# Nanobody design against a bacterial anti-sigma factor antagonist

Target, an anti-sigma factor antagonist: MEINITQKDNLQIATIKGDIDSSVASEVTETIVPLVTENAKIILDMTEVEYMSSAGLRILLSTHRQATAKEAKLILVGLSEDIKDTMSVTGFLDFFTVSDSIDDAKKQLEG

Starting nanobody, numbered sequentially along the chain: EVQLVESGGGLVQAGGSLRLSCVASGITISRRVIAWYRQPPGNERDWVATISDDEIAYADSVKGRFTVSRDNAKNTLYLQMNSLEPEDTATYYCWDFYDNIWGQGTLVTVSS

Structure prediction before any mutation:
Amino acid sequence: MEINITQKDNLQIATIKGDIDSSVASEVTETIVPLVTENAKIILDMTEVEYMSSAGLRILLSTHRQATAKEAKLILVGLSEDIKDTMSVTGFLDFFTVSDSIDDAKKQLEG
Amino acid sequence: EVQLVESGGGLVQAGGSLRLSCVASGITISRRVIAWYRQPPGNERDWVATISDDEIAYADSVKGRFTVSRDNAKNTLYLQMNSLEPEDTATYYCWDFYDNIWGQGTLVTVSS
Repeated sequence: MEINITQKDNLQIATIKGDIDSSVASEVTETIVPLVTENAKIILDMTEVEYMSSAGLRILLSTHRQATAKEAKLILVGLSEDIKDTMSVTGFLDFFTVSDSIDDAKKQLEG
Repeated sequence: EVQLVESGGGLVQAGGSLRLSCVASGITISRRVIAWYRQPPGNERDWVATISDDEIAYADSVKGRFTVSRDNAKNTLYLQMNSLEPEDTATYYCWDFYDNIWGQGTLVTVSS
């Protein structure tokens, strides 16, 4: 599992490659949570994430809660249909703003 | 070893209230993503509510009428159901997302 951070203007893009499970949960949290600053604009690019466990879902929910508290904007990009289904069966998919591409996510953040 | 046991179902008049319990063993319920589902007679299971840490999501059909709460000392999840309607008649299940474990269910019948 790899995470790469790209910053452009007031936008931070975290690109995650590989599976998100309990074995990497601490690394994901320690990398993603510090991005959530006051009024931040954050894209989590999950296009190359094939599997996400319940540990991954809890990280996304924790990040969402922090983003709400900081009035930051968080968009998830490139969720596979399997991951969307996983989030949907728990009822949490609607908590998140999702986009199919980084370009669409940028428009939502600026629009 | 991991078990979820629902209780508290029964017959209730429309407009009434019931409190369902889901007692967990083999897991610490406060560290799990746990959901309530219901299956009306002859229909598919419908999502009702989910709790993860301090986040709670509700289906639109129950929002404002149903409340999820947790008692960590008793390792128990609750579903408080108020303003019950005949359409709430179903077998209610709790579900542990991580282990994909369902309880046996508890039947709620709402009469008009």

All structures and outcomes described here were computed, and none was measured.

1. The first mutant changed T to S at position 50, in the binder's CDR2. T50 had hydrogen-bonded to the backbone of target T90 and rested against T90 and F92. The predicted effect was stronger binding, and this became the working design. S50 kept those contacts, and binder E55 now reached target L61. Losing a methyl group may have let the loop settle closer.

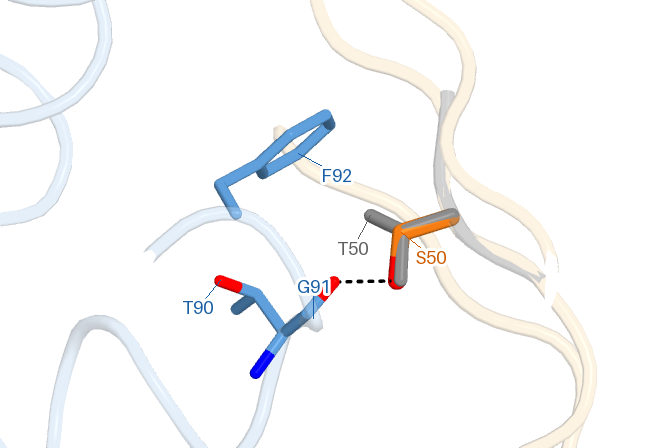
T to S at position 50, with the old side chain gray, the new one orange, and target T90, G91 and F92 blue. In every panel, a dashed line is a polar contact in that particular model; the discussion ignores those that don't recur across predictions.

2. This mutant combined D to E at position 54 with I to Y at position 56, both in CDR2. D54 had formed a salt bridge with target R65, while I56 only grazed target F92 and F95. Computed affinity held steady, and neither change was kept. E54 scarcely reached R65 and Y56 stayed marginal, suggesting that neither position contributed much, unless their effects cancelled.

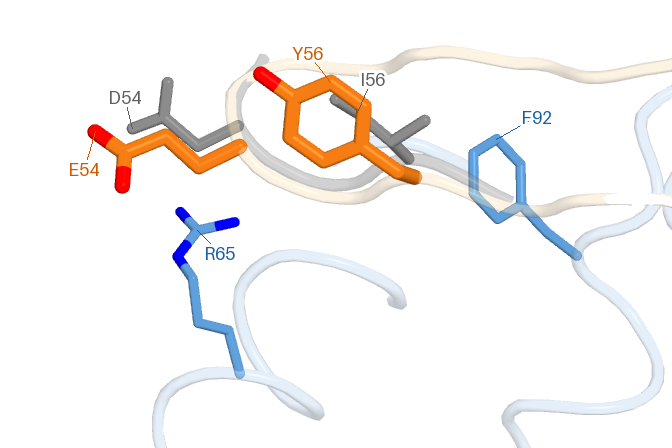
D to E at position 54 and I to Y at position 56, with target R65 and F92.

3. Next came E to D at position 55, in CDR2, where glutamate had lain against target L61, R65, F92 and F95. The complex was predicted to form more readily, and the change was kept. D55 retained the hydrophobic contacts and made a salt bridge with R65, perhaps because the shorter side chain placed its charge better.

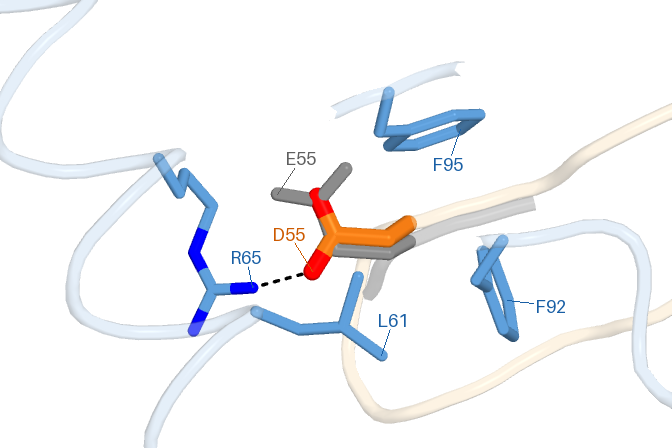
E to D at position 55, with target L61, R65, F92 and F95.

4. D to Y at position 55 replaced the aspartate paired with target R65. The predicted effect was weaker binding, so D55 stayed. Tyrosine touched target L61, R65, F92 and F95 and hydrogen-bonded to the backbones of L61 and R65. These contacts apparently did not offset its bulk or the missing charge.

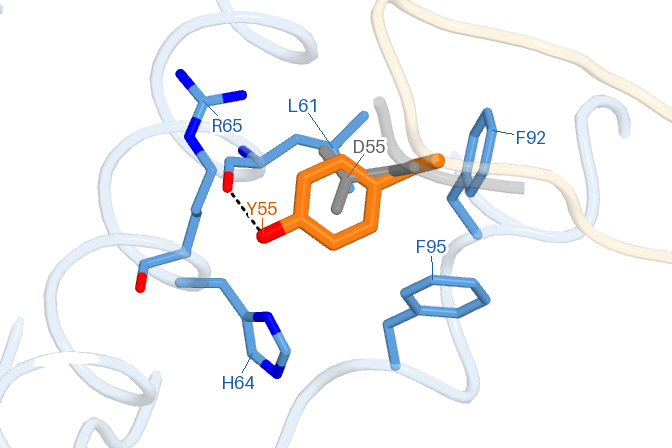
D to Y at position 55, with target L61, H64, R65, F92 and F95.

5. S to T at position 52 altered a CDR2 serine that sat against target F92. Modelled affinity declined, and the change was dropped. T52 touched the same residue and gained no other partner, so its extra methyl group probably crowded a tight spot.

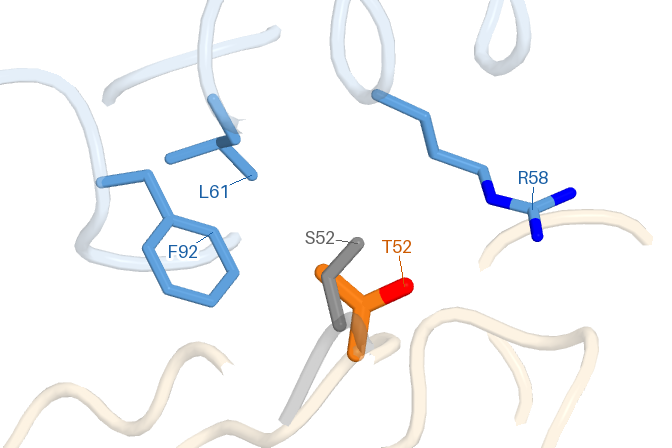
S to T at position 52, with target R58, L61 and F92.

6. This mutant paired D to G at position 55 with F to E at position 97, in CDR3. D55 had contacted target L61, R65, F92 and F95, and F97 had covered target S54, T86 and T90. The complex was predicted to form far less readily, and both changes were discarded. No reliable binding arrangement emerged, and this mutant alone could not show which change was responsible.

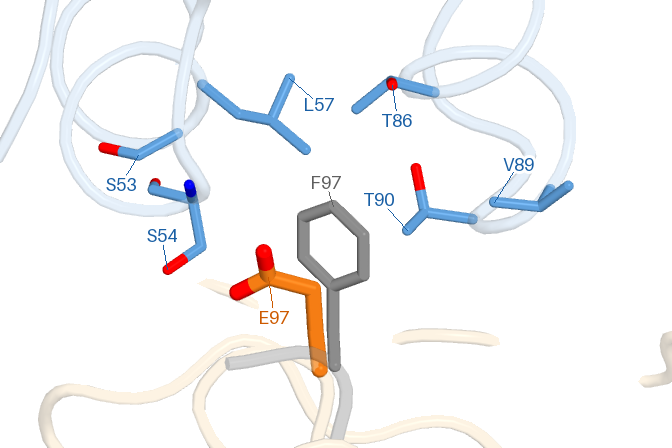
F to E at position 97, overlaid on the working design's pose, with target S54, T86 and T90.

7. R to S at position 31 changed a CDR1 residue whose backbone hydrogen-bonded to target R58. Predicted binding became neither stronger nor weaker, and R31 stayed. Serine made the same bond, which presumably needed no particular side chain.

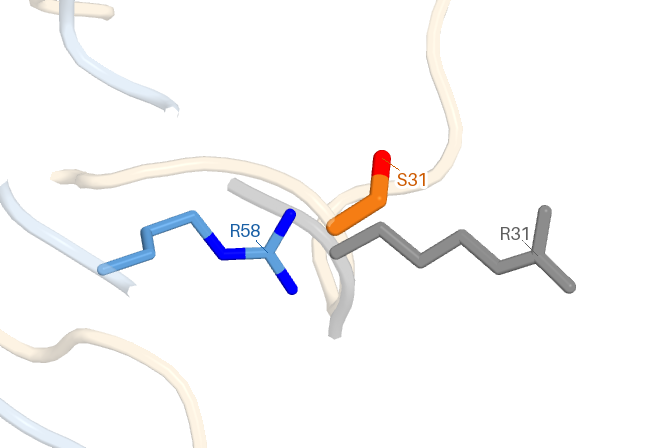
R to S at position 31, with target R58.

8. V to T at position 33, in CDR1, replaced a valine that leaned on target R58 and T90. Computed affinity declined, so valine was retained. T33 touched only T90, and binder Y98 lost contact with target S54. As the two side chains are similar in shape, the likely cost was putting a hydroxyl where a methyl group had fitted.

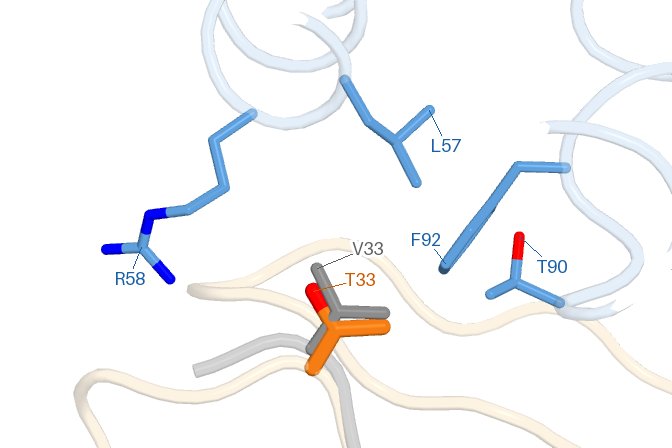
V to T at position 33, with target L57, R58, T90 and F92.

9. A to T at position 57 enlarged a CDR2 residue that faced target F92 and F95. The modelled complex formed less readily, and the change was dropped. T57 kept both contacts, touched target G91 and hydrogen-bonded to its backbone. A branched, polar group may nevertheless have suited the aromatic patch less well than alanine.

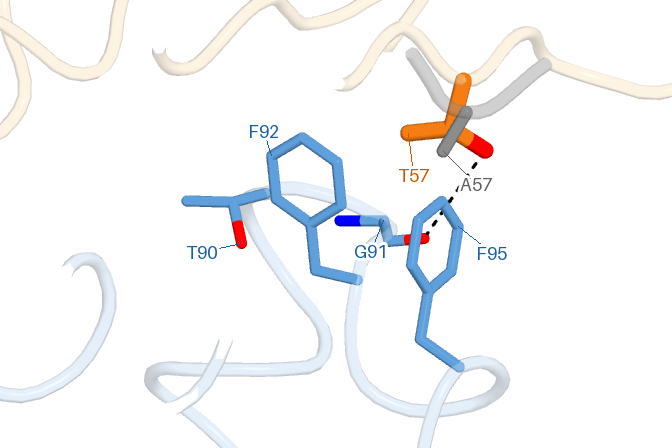
A to T at position 57, with target T90, G91, F92 and F95.

10. S to K at position 52 again replaced the serine beside target F92. The predicted effect was much weaker binding, and S52 stayed. The mutant could not be placed on the target with any certainty. Plausibly, a long, positive side chain had no room there and was repelled by nearby target R58.

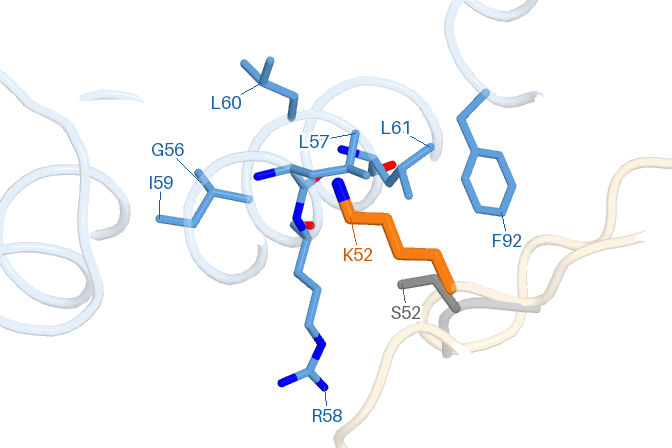
S to K at position 52, overlaid on the working design's pose, with target R58, L61 and F92.

11. D to G at position 55 was made alone, removing the side chain that met target L61, R65, F92 and F95. Computed affinity fell steeply, and the change was rejected. There was no dependable structure to inspect, but lost packing and a looser loop were likely causes. Glycine alone was thus enough to produce a loss like that of mutant 6.

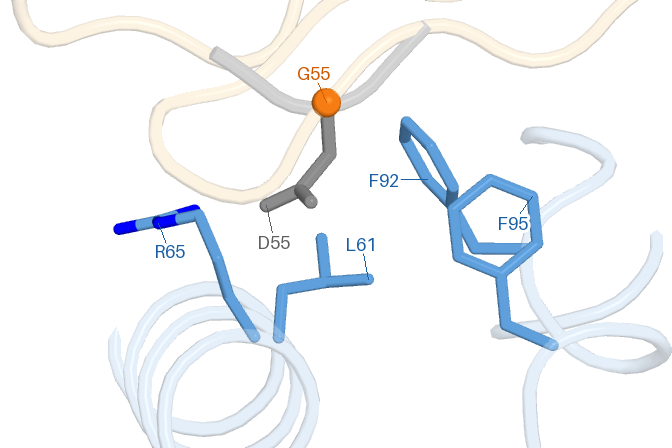
D to G at position 55, overlaid on the working design's pose, with target L61, R65, F92 and F95.

12. F to Q at position 97 replaced the ring lying on target S54, T86 and T90. The complex was predicted to form about as readily, and the working design kept F97. Glutamine touched only T90, which suggested that the ring's other contacts were dispensable.

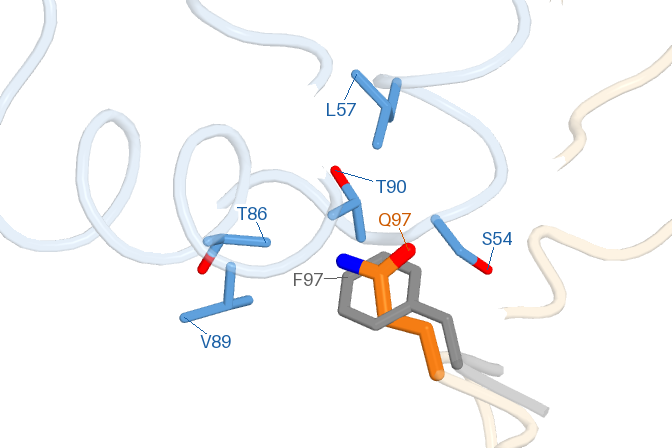
F to Q at position 97, with target S54, T86 and T90.

13. A to R at position 57 replaced the methyl group next to target F92 and F95. The predicted effect was far weaker binding, so alanine remained. Arginine kept those contacts, lay against target G91, bonded to its backbone and formed a salt bridge with target D94. The added contacts did not explain the loss, though together with mutant 9 the result pointed to a size limit.

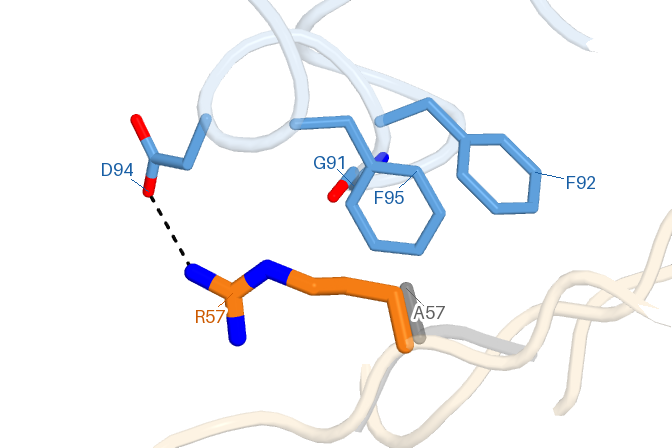
A to R at position 57, with target G91, F92, D94 and F95.

14. This mutant combined D to Q at position 55 with Y to D at position 98, in CDR3. D55 had paired with target R65 and touched L61, F92 and F95, while Y98 had rested on target S54. Modelled affinity improved, and both changes entered the working design. Q55 touched target L61 and F95 and hydrogen-bonded to the L61 backbone, and D98 added a hydrogen bond to the contact with S54. Binder D54 took over the salt bridge to R65, and binder R31 lost its bond to target R58. Either new hydrogen bond may have helped, but neither change was tested alone.

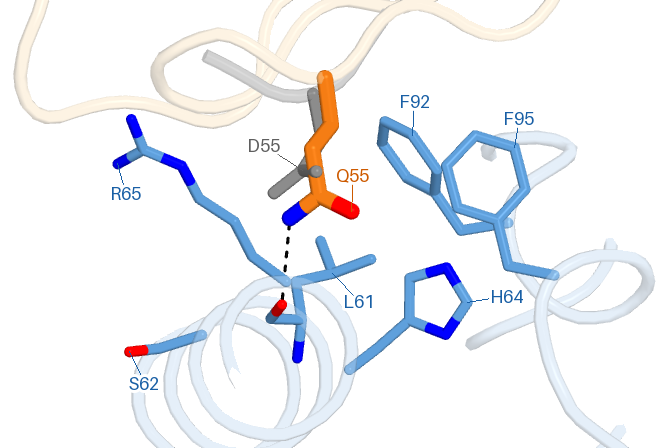
D to Q at position 55, with target L61, R65, F92 and F95.

15. F to Y at position 97 added a hydroxyl to the ring covering target S54, T86 and T90. The modelled complex formed far less readily, and F97 stayed. Y97 kept those contacts, reached target S53, and hydrogen-bonded to target T86 and the M52 backbone. Binder V33 and D98 gained contacts with target S54, but binder Q55 lost target F95. Fitting the hydroxyl may have shifted the binder, although the contacts did not account for so large a loss.

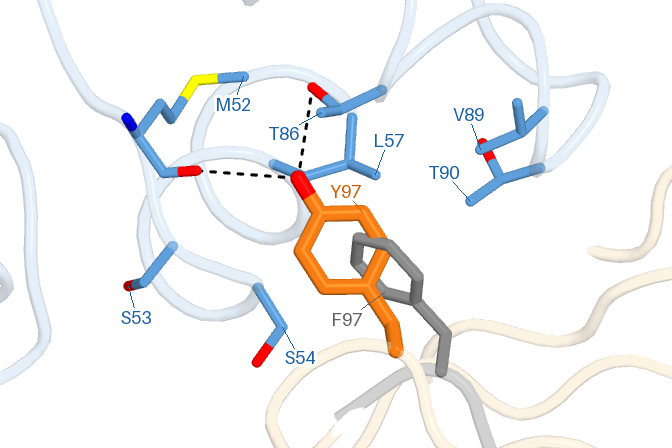
F to Y at position 97, with target M52, S53, S54, T86 and T90.

16. S to I at position 52 put a hydrophobic residue in place of the serine against target F92. The predicted effect was weaker binding, and the change was dropped. I52 touched target S54, R58 and F92, binder R31 regained its bond to R58, and binder V33 gained packing and a backbone hydrogen bond with S54. Binder Q55 again lost target F95, so the added bulk may have displaced CDR2.

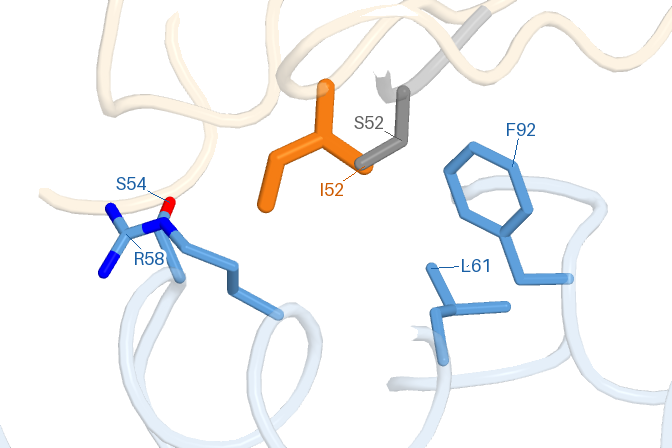
S to I at position 52, with target S54, R58, L61 and F92.

The best design was mutant 14, which differed from the start by T to S at position 50, E to Q at position 55 and Y to D at position 98. It was predicted to bind far better than the starting nanobody, with moderate confidence in the modelled interface.

Final sequence: EVQLVESGGGLVQAGGSLRLSCVASGITISRRVIAWYRQPPGNERDWVASISDDQIAYADSVKGRFTVSRDNAKNTLYLQMNSLEPEDTATYYCWDFDDNIWGQGTLVTVSS

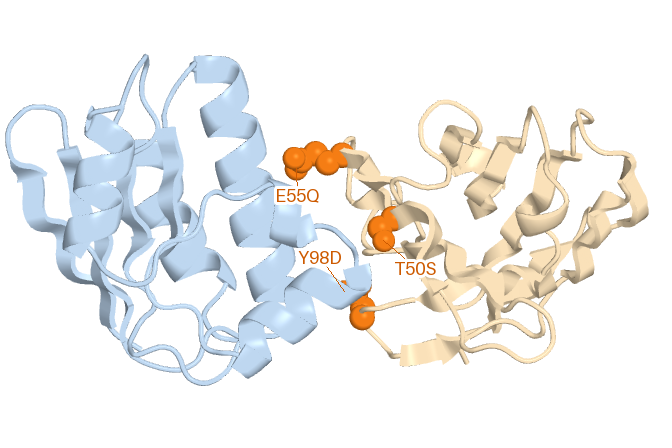
The final complex, with the target pale blue, the binder pale orange and the side chains that differ from the start as orange spheres.

Overall, the predictions favored a binder whose CDR2 fitted closely against the hydrophobic patch of target L61, F92 and F95. That meant small side chains: serine at positions 50 and 52 and alanine at 57. Position 55 did best with a medium-sized polar residue, either aspartate or, alongside aspartate at 98, glutamine. In both cases an acidic binder residue paired with target R65.

Binder framework residues Y37 and W47 bonded to the backbones of target V89 and T90, respectively, and binder W95 rested on V89, though none was varied. Nonpolar valine was preferred to threonine at position 33, while position 31 tolerated serine and position 97 accepted phenylalanine or glutamine. The predictions disfavored larger residues at 52 and 57, glycine or tyrosine at 55, and tyrosine at 97, even where these added hydrogen bonds or a salt bridge.